Researcher: The target is a DUF1840 domain-containing protein from Roseateles: MLYCFKSKAAADVIMMADSAEAVLRLMGRDPSPQGILVSAELAGYIQKLEAGVADDEAQFQRAVDEAVAAGQPAPRRQGVTLRQRAWPLRDLMQRSLKEGADVVWGV

The starting nanobody, numbered sequentially along its chain, is: QVQLQESGGGLVQAGGSLRLSCAASGSITSNTAFGWYRQAPGKEREQVAGIIGDSRTDYADSVKGRFTISRDNDTVYLQMNSLKPEDTAVYYCAAYLLTRNGYVIIGTYWGQGTQVTVSS

Here is the predicted structure of the unmutated complex.
Amino acid sequence: MLYCFKSKAAADVIMMADSAEAVLRLMGRDPSPQGILVSAELAGYIQKLEAGVADDEAQFQRAVDEAVAAGQPAPRRQGVTLRQRAWPLRDLMQRSLKEGADVVWGV
Amino acid sequence: QVQLQESGGGLVQAGGSLRLSCAASGSITSNTAFGWYRQAPGKEREQVAGIIGDSRTDYADSVKGRFTISRDNDTVYLQMNSLKPEDTAVYYCAAYLLTRNGYVIIGTYWGQGTQVTVSS
């Protein structure tokens, strides 16, 4: 299903299920057809999301470093990165945190 | 700005097939997202399939492998195979106009619905 994230603080954000579920898992959430990110918890969710994206980028950089050290062609990013997939929801959450609004989907 | 007209509903026996069409007109772009939704009597409306642009698709688990969403220009289709009585519902097309970044909804539009009835 397509995920539609809603907040009183900003316009709705649409995401493919693979992207939405990956980002929700970064936040420590089990994916669900519907749910809520309560405003009081948004700062923690944003921190987890940013840490997960940073870890993904660090893992890729280690793969590059290992390939170069082995005299092999360095890997390249294919398609849309995790940072790119995550930023629309991250932006919505940051705006929602600033305004004290919840983020909901599936409703 | 956008009008949606569903067609192709009707009565079909279990195991049969139907193809629904959604003709979109107005401010449709190549990155517009579409969804097929259904609502059975006494139940909440649920998304059964979605498409972003012309090729990125997703499905509800209950229809995966049986239903296929596709898009040809401004017409969106739902091919429904191996139909079951529990697929009986009014089917709605939805369109989501997106910003250029492809993720922010700036408008949501719904069709009037088309009835699908699957007899046992």
């Amino acid at each position: 299903m397509l995920y539609c994230f809603k907040s009183k603080a900003a316009a709705d954000v649409i995401m493919m299920a693979d992207s939405a579920e990956a980002v929700l898992r970064l936040m420590g959430r089990d994916p669900s057809p519907q749910g809520i990110l309560v405003s009081a918890e948004l700062a923690g969710y944003i921190q987890k999301l940013e840490a997960g994206v940073a870890d993904d980028e660090a893992q890729f950089q280690r793969a590059v470093d290992e390939a170069v050290a082995a005299g092999q062609p360095a890997p390249r990013r294919q398609g849309v990165t995790l940072r790119q997939r995550a930023w629309p929801l991250r932006d919505l959450m940051q705006r929602s945190l600033k305004e004290g609004a919840d983020v909901v989907w599936g409703v | 700005q956008v009008q949606l007209q569903e067609s192709g509903g009707g009565l079909v026996q279990a195991g049969g097939s139907l193809r629904l069409s959604c003709a979109a007109s107005g401010s449709i772009t190549s990155n517009t997202a579409f969804g097929w939704y259904r609502q059975a009597p006494g139940k909440e409306r649920e998304q059964v399939a979605g498409i972003i642009g012309d090729s990125r698709t997703d499905y509800a688990d209950s229809v995966k492998g049986r239903f296929t969403i596709s898009r040809d220009n401004d017409t969106v289709y739902l091919q429904m195979n191996s139909l079951k009585p529990e697929d009986t519902a009014v089917y709605y097309c939805a369109a989501y106009l997106l910003t250029r970044n492809g993720y922010v909804i700036i408008g949501t539009y719904w069709g009037q619905g088309t009835q699908v009835t699957v007899s046992s």

Modeller: All structures and binding effects here are computed, not measured.

Researcher: The first round changes binder Asp58 to Leu and Leu98 to Tyr. What do the original residues do?

Modeller: Asp58, in CDR2, hydrogen-bonds to the backbone of target Met1 and Ala17, while Leu98, in CDR3, rests against target Ile14. Predicted binding is sharply reduced, with no reliable pose. Leucine cannot make those side-chain hydrogen bonds, though the bulkier tyrosine may also be responsible.

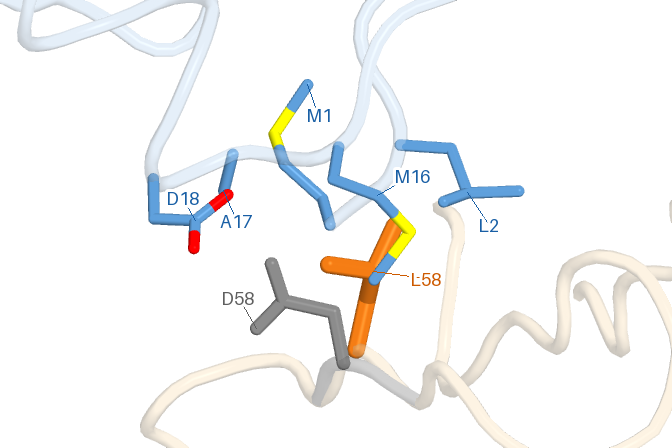
Asp58 to Leu, laid onto the earlier pose near target Met1 and Ala17, with the old side chain gray, the new orange and target residues blue. Only one of the repeated predictions is pictured each time, with dashes for its possible hydrogen bonds; the text counts only contacts that most of the models share.

Researcher: What about Gly50 to Phe with Ile51 to Met?

Modeller: Both CDR2 residues only graze target Leu2. The pair reduces predicted binding and leaves the pose uncertain. A ring may not fit where glycine sat, but the two effects cannot be separated.

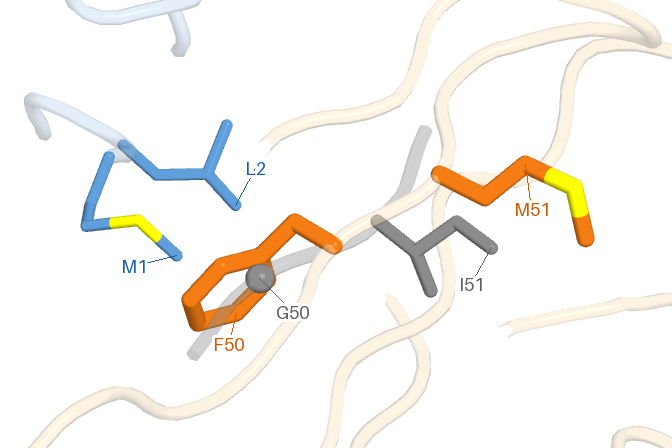
Gly50 to Phe and Ile51 to Met beside target Met1 and Leu2.

Researcher: And Tyr103 to Pro, in CDR3?

Modeller: Tyr103 makes a backbone hydrogen bond with target Ile14 and leans on the target's helical Pro88. Predicted binding is essentially unchanged, so tyrosine stays. Proline keeps both contacts and also meets target Val13, suggesting that the aromatic ring is dispensable here.

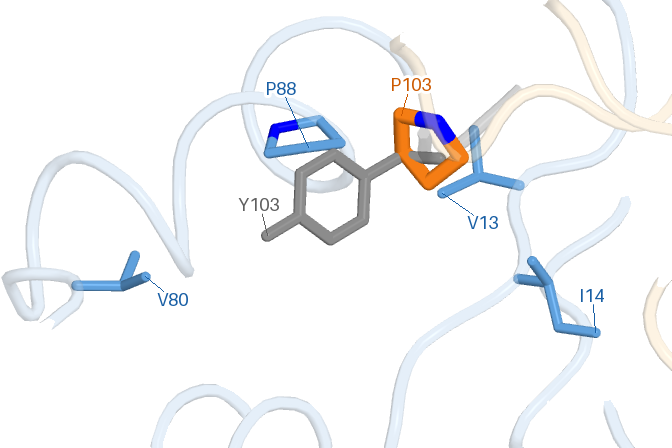
Tyr103 to Pro among target Val13, Ile14 and Pro88.

Researcher: Suppose Tyr103 to Arg comes with Asp58 to Thr?

Modeller: These alter the residue beside target Ile14 and Pro88 and the one bonded to target Met1 and Ala17. Predicted binding is reduced, and no clear pose emerges. Arginine brings charge to a largely nonpolar patch, and threonine may not reach aspartate's partners; either could matter.

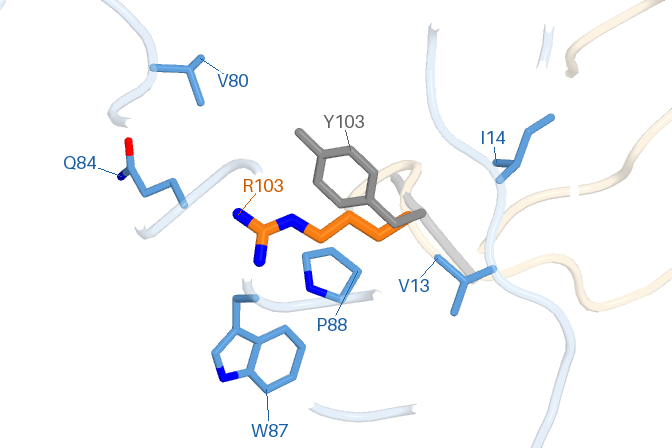
Tyr103 to Arg near target Ile14, Trp87 and Pro88.

Researcher: How does Gly102 to Tyr fare?

Modeller: Gly102 just brushes target Ile14. With tyrosine, predicted binding is reduced and the placement is unreliable. The loop may need a backbone shape that glycine adopts more easily.

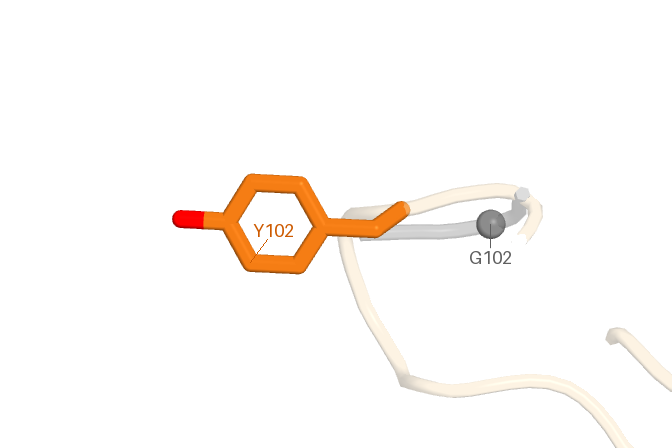
Gly102 to Tyr, with no target residue close enough to be drawn.

Researcher: Next come Asn101 to Asp and Ile105 to Val.

Modeller: Asn101 has no steady target contact. Ile105 forms a backbone hydrogen bond with target Asp12 and lies against it and Ile14. Predicted binding is improved, and this becomes the parent sequence. Valine keeps the same contacts and Asp101 lightly touches target Trp87, which hardly explains the gain or assigns it to either substitution.

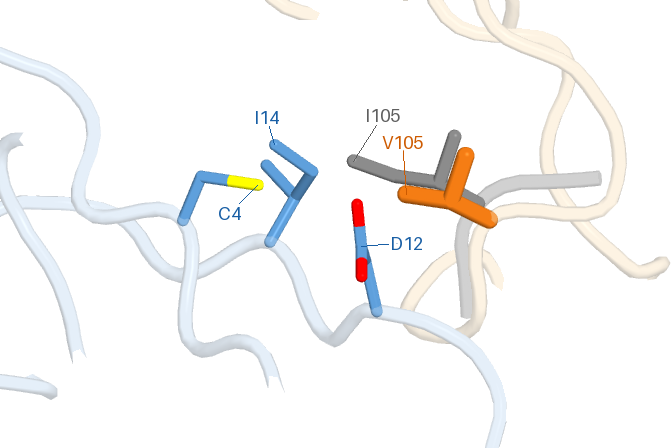
Ile105 to Val beside target Cys4, Asp12 and Ile14.

Researcher: What if Val105 to Ile is paired with Asp58 to Tyr?

Modeller: Val105 sits against target Asp12 and Ile14; Asp58 now touches target Met1 and bonds to the Ala17 backbone. Predicted binding is greatly reduced, without a dependable pose. Isoleucine was accommodated in the starting design, so replacing the small carboxylate with a ring is the likelier cause.

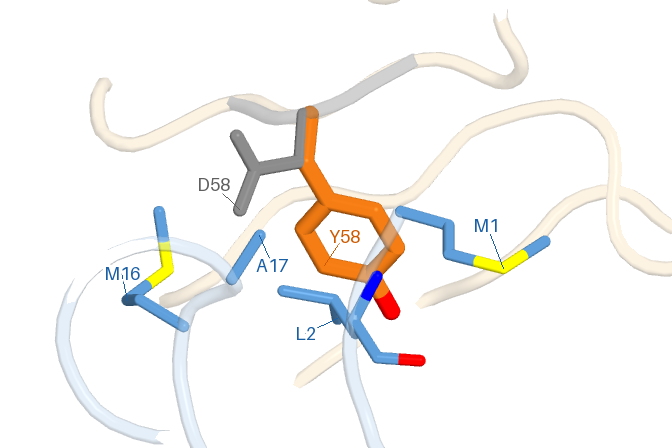
Asp58 to Tyr, laid onto the earlier pose near target Met1, Met16 and Ala17.

Researcher: And Val104 to Thr with Ile106 to Lys?

Modeller: Val104 skims target Ala11 and Asp12, and Ile106 has no consistent partner. Predicted binding is greatly improved, so both enter the parent sequence. Neither gains contacts, but binder Ile52 now reaches target Ile14 and binder Tyr103 hydrogen-bonds to target Trp87. Polar side chains may suit these peripheral positions and help the loop settle.

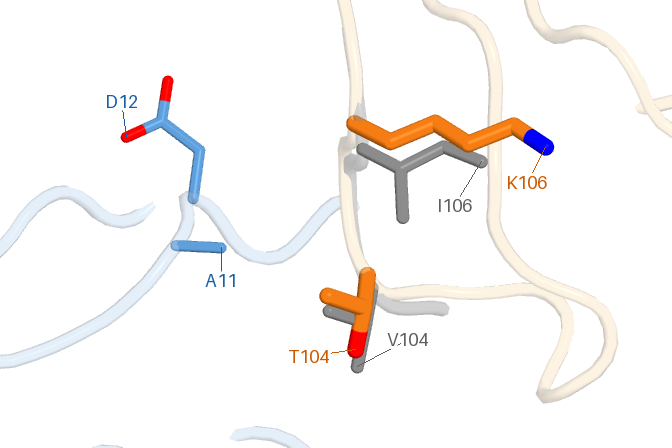
Val104 to Thr and Ile106 to Lys, with target Ala11 and Asp12.

Researcher: Back in CDR2, what do Gly50 to Asn and Tyr59 to Phe do?

Modeller: Gly50 lies at the edge of target Leu2, and Tyr59 shares a backbone hydrogen bond with target Met1. Together they strongly reduce predicted binding, and the pose is unresolved. Phenylalanine could keep a backbone bond, so crowding at position 50 seems more likely, though unproven.

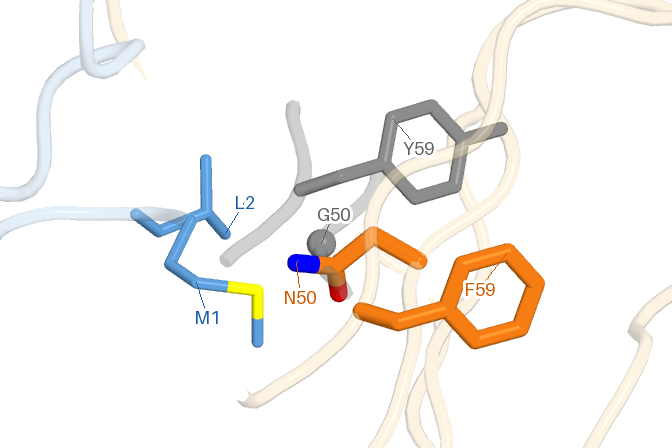
Gly50 to Asn and Tyr59 to Phe near target Met1 and Leu2.

Researcher: What about Tyr103 to Ile alone?

Modeller: Tyr103 now contacts target Val13, Trp87 and Pro88, with hydrogen bonds to Trp87 and the Ile14 backbone. Predicted binding is much reduced. Isoleucine retains only the backbone bond and Pro88, and binder Ile52 loses target Ile14. A short, branched side chain probably cannot cover this patch.

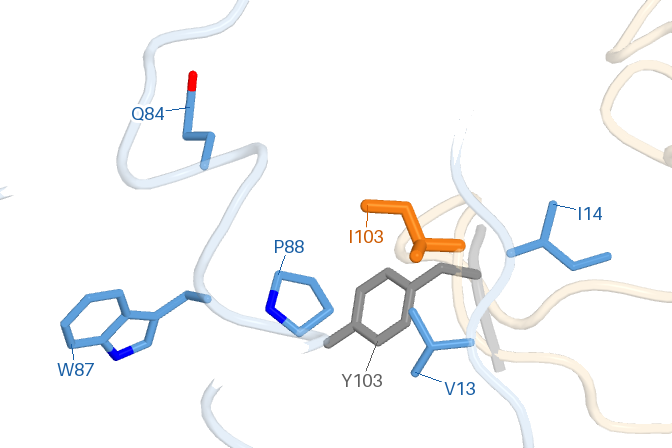
Tyr103 to Ile among target Val13, Ile14, Trp87 and Pro88.

Researcher: Then Asp58 to Leu, this time with Thr104 to Asn?

Modeller: Asp58 meets target Met1 and Ala17, bonding to the latter's backbone, while Thr104 grazes target Ala11 and Asp12. Predicted binding is heavily reduced, and the binder has no trustworthy placement. Losing the carboxylate is again a plausible cause, but asparagine may contribute.

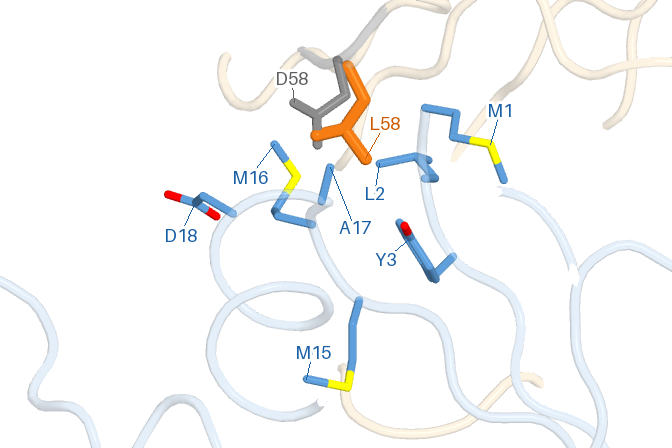
Asp58 to Leu, laid onto the earlier pose near target Met1, Met16 and Ala17.

Researcher: How about Tyr96 to Phe and Val105 to Ala?

Modeller: Both CDR3 residues lie against target Ile14, and Val105 also pairs with the target Asp12 backbone. Predicted binding is sharply reduced. Their contacts persist, but binder Ile52 loses Ile14 and binder Asp58 shifts its hydrogen bond from target Ala17 to Met1. Trimming side chains around Ile14 may loosen the whole fit.

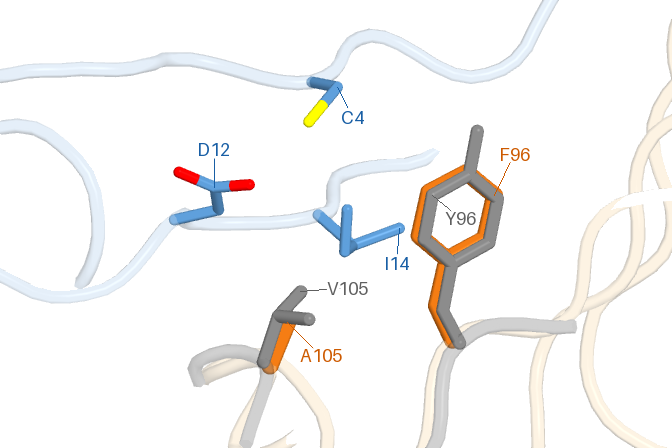
Val105 to Ala and Tyr96 to Phe around target Asp12 and Ile14.

Researcher: And Tyr103 to Met?

Modeller: This replaces the ring touching target Val13, Trp87 and Pro88. Predicted binding is improved, and methionine joins the parent sequence. It keeps Val13, Pro88 and the Ile14 backbone bond and adds target Met15 and Arg85, although Trp87 is lost and binder Ile52 and Leu98 leave Ile14. A flexible, unbranched chain probably fits better between the target's strand and helix.

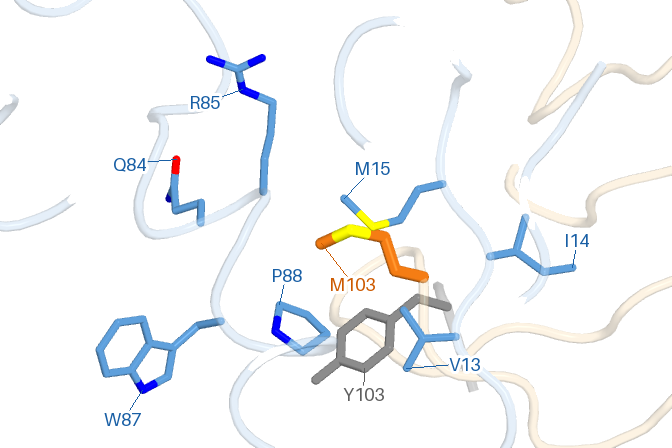
Tyr103 to Met among target Val13, Met15, Arg85 and Pro88.

Researcher: What does Gly50 to Leu do by itself?

Modeller: Gly50 makes only glancing contact with target Leu2. Leucine greatly reduces predicted binding and leaves no credible pose. Together with the phenylalanine and asparagine variants, this suggests there is little room for a side chain.

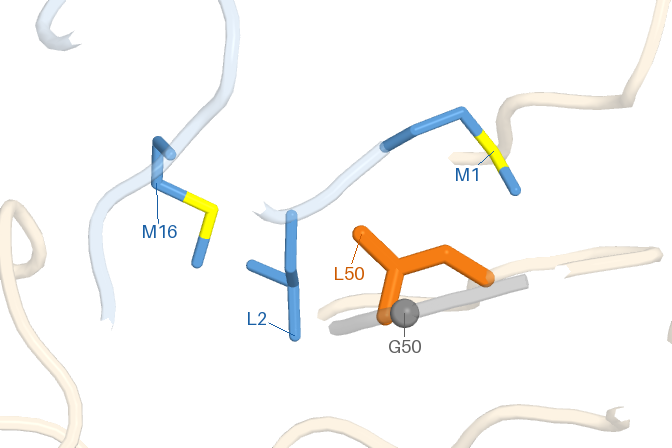
Gly50 to Leu near target Met1, Leu2 and Met16.

Researcher: And nearby, Ile52 to Tyr?

Modeller: Ile52 nestles against target Leu2 and Met16. Predicted binding is markedly reduced, with the binder's position uncertain. The long polar ring is probably too large for this nonpolar spot.

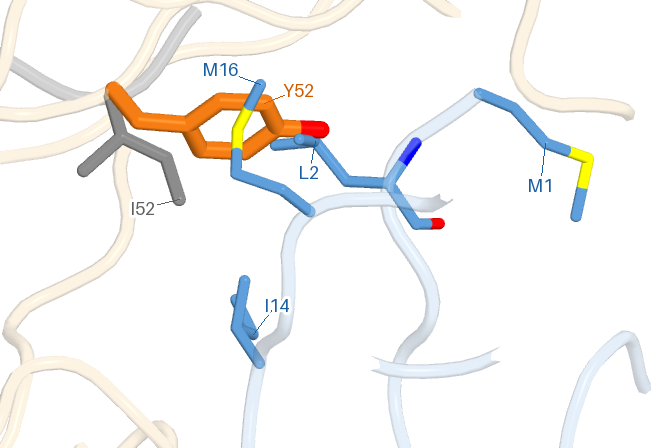
Ile52 to Tyr, laid onto the earlier pose near target Leu2, Ile14 and Met16.

Researcher: What happens with Met103 to Tyr and Thr104 to Val?

Modeller: Met103 spans target Val13, Met15, Arg85 and Pro88, while Thr104 brushes target Ala11, Asp12, Val13 and Pro88. Restoring the original residues greatly reduces predicted binding. Tyrosine keeps only Pro88 and the Ile14 backbone bond, though binder Leu98 regains Ile14. That fits the earlier preference for methionine, and losing threonine may add to the cost.

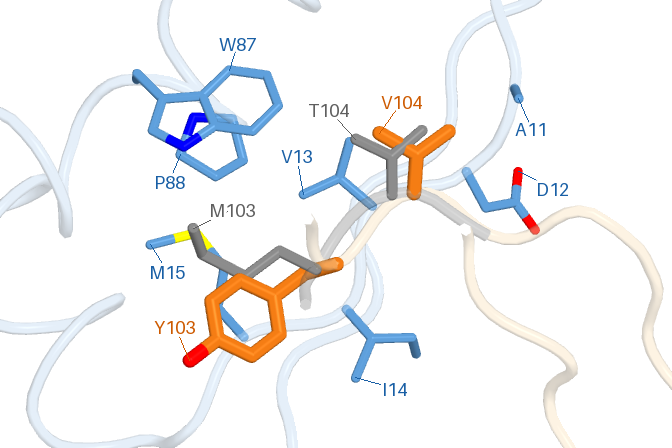
Met103 to Tyr and Thr104 to Val near target Asp12, Val13, Met15 and Pro88.

Researcher: What about Asp101 to Met?

Modeller: Asp101 makes just a faint contact with target Pro88. Predicted binding is strongly reduced, and methionine finds no steady partner. The contacts do not explain so large an effect; aspartate may support the loop's turn or supply a useful charge.

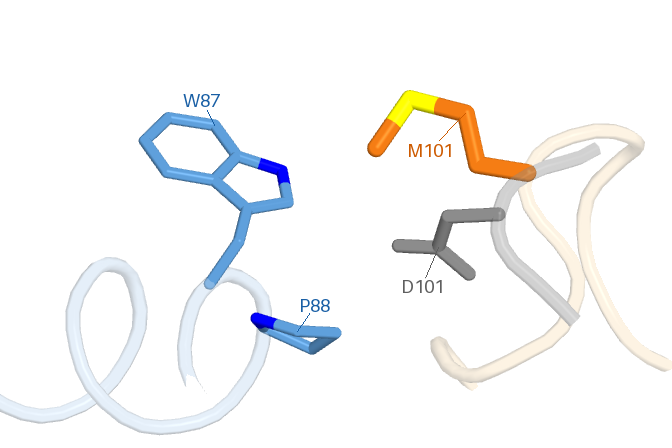
Asp101 to Met near target Trp87 and Pro88.

Researcher: And Thr57 to Ile?

Modeller: Thr57, in CDR2, skims target Met16. Predicted binding is about the same, so threonine stays. Isoleucine touches Met16 just as lightly, so its extra nonpolar surface probably goes unused.

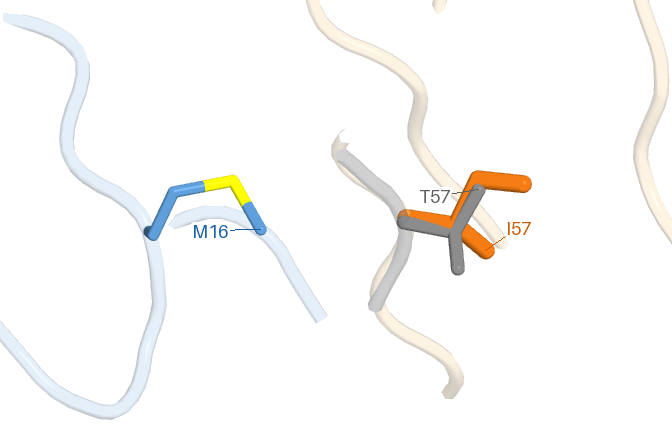
Thr57 to Ile beside target Met16.

Researcher: What of Ile51 to Tyr with Asp101 to Tyr?

Modeller: Ile51 grazes target Leu2, and Asp101 grazes target Pro88. Predicted binding is greatly reduced, and no convincing pose remains. Removing Asp101 was already costly alone, and a ring at 51 might also disturb the nanobody's own packing.

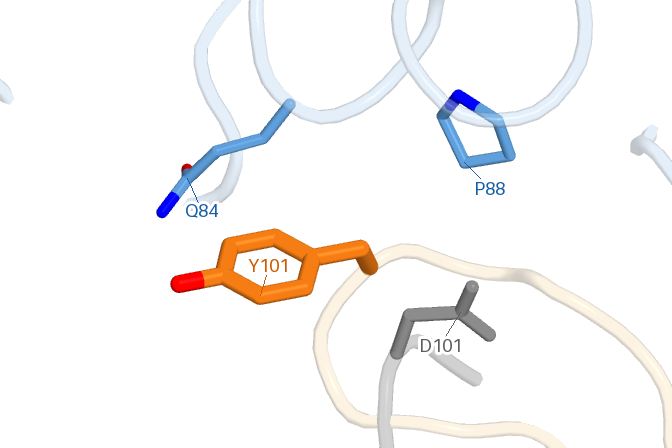
Asp101 to Tyr near target Gln84 and Pro88.

Researcher: Which design comes out best overall?

Modeller: The one carrying Asn101 to Asp, Tyr103 to Met, Val104 to Thr, Ile105 to Val and Ile106 to Lys, all in CDR3. Its predicted binding is greatly improved over the start, and its modelled interface is confident.

Its sequence is: QVQLQESGGGLVQAGGSLRLSCAASGSITSNTAFGWYRQAPGKEREQVAGIIGDSRTDYADSVKGRFTISRDNDTVYLQMNSLKPEDTAVYYCAAYLLTRDGMTVKGTYWGQGTQVTVSS

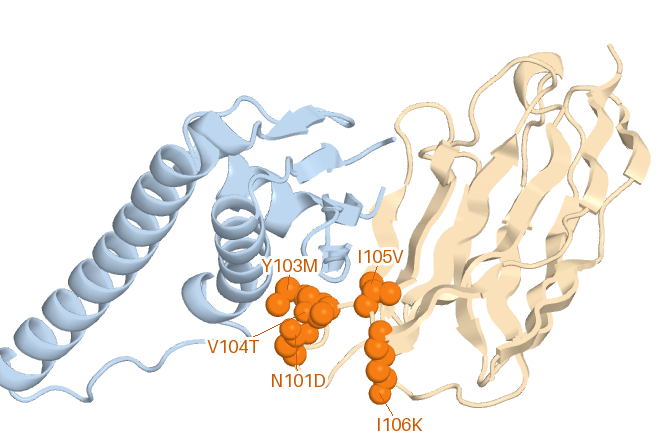
The final complex, with the target pale blue, the binder pale orange and side chains that differ from the start as orange spheres.

Researcher: So what does this target want from a binder?

Modeller: The predictions favor backbone pairing supported by well-fitted nonpolar side chains. Binder Met103 and Val105 hydrogen-bond to the backbone of target Ile14 and Asp12, with binder Tyr96 also covering Ile14. Position 103 does best with a flexible chain reaching from the target's strand to Arg85 and Pro88.

At the target's N-terminus, binder Tyr59 and framework Gln47 bond to the backbone of Met1 and Leu2. Binder Ile52 covers target Leu2 and Met16, binder Arg56 also lies against Met16, and binder Asp58 bonds to the target Ala17 backbone. Aspartate appears preferred at 58, though it is never replaced alone.

Around this core, the predictions favor aspartate at binder position 101 and, as a pair, polar residues at 104 and 106. They disfavor the larger residues tried at 50 and 102, tyrosine at 52, isoleucine at 103, and trimming 96 and 105 together.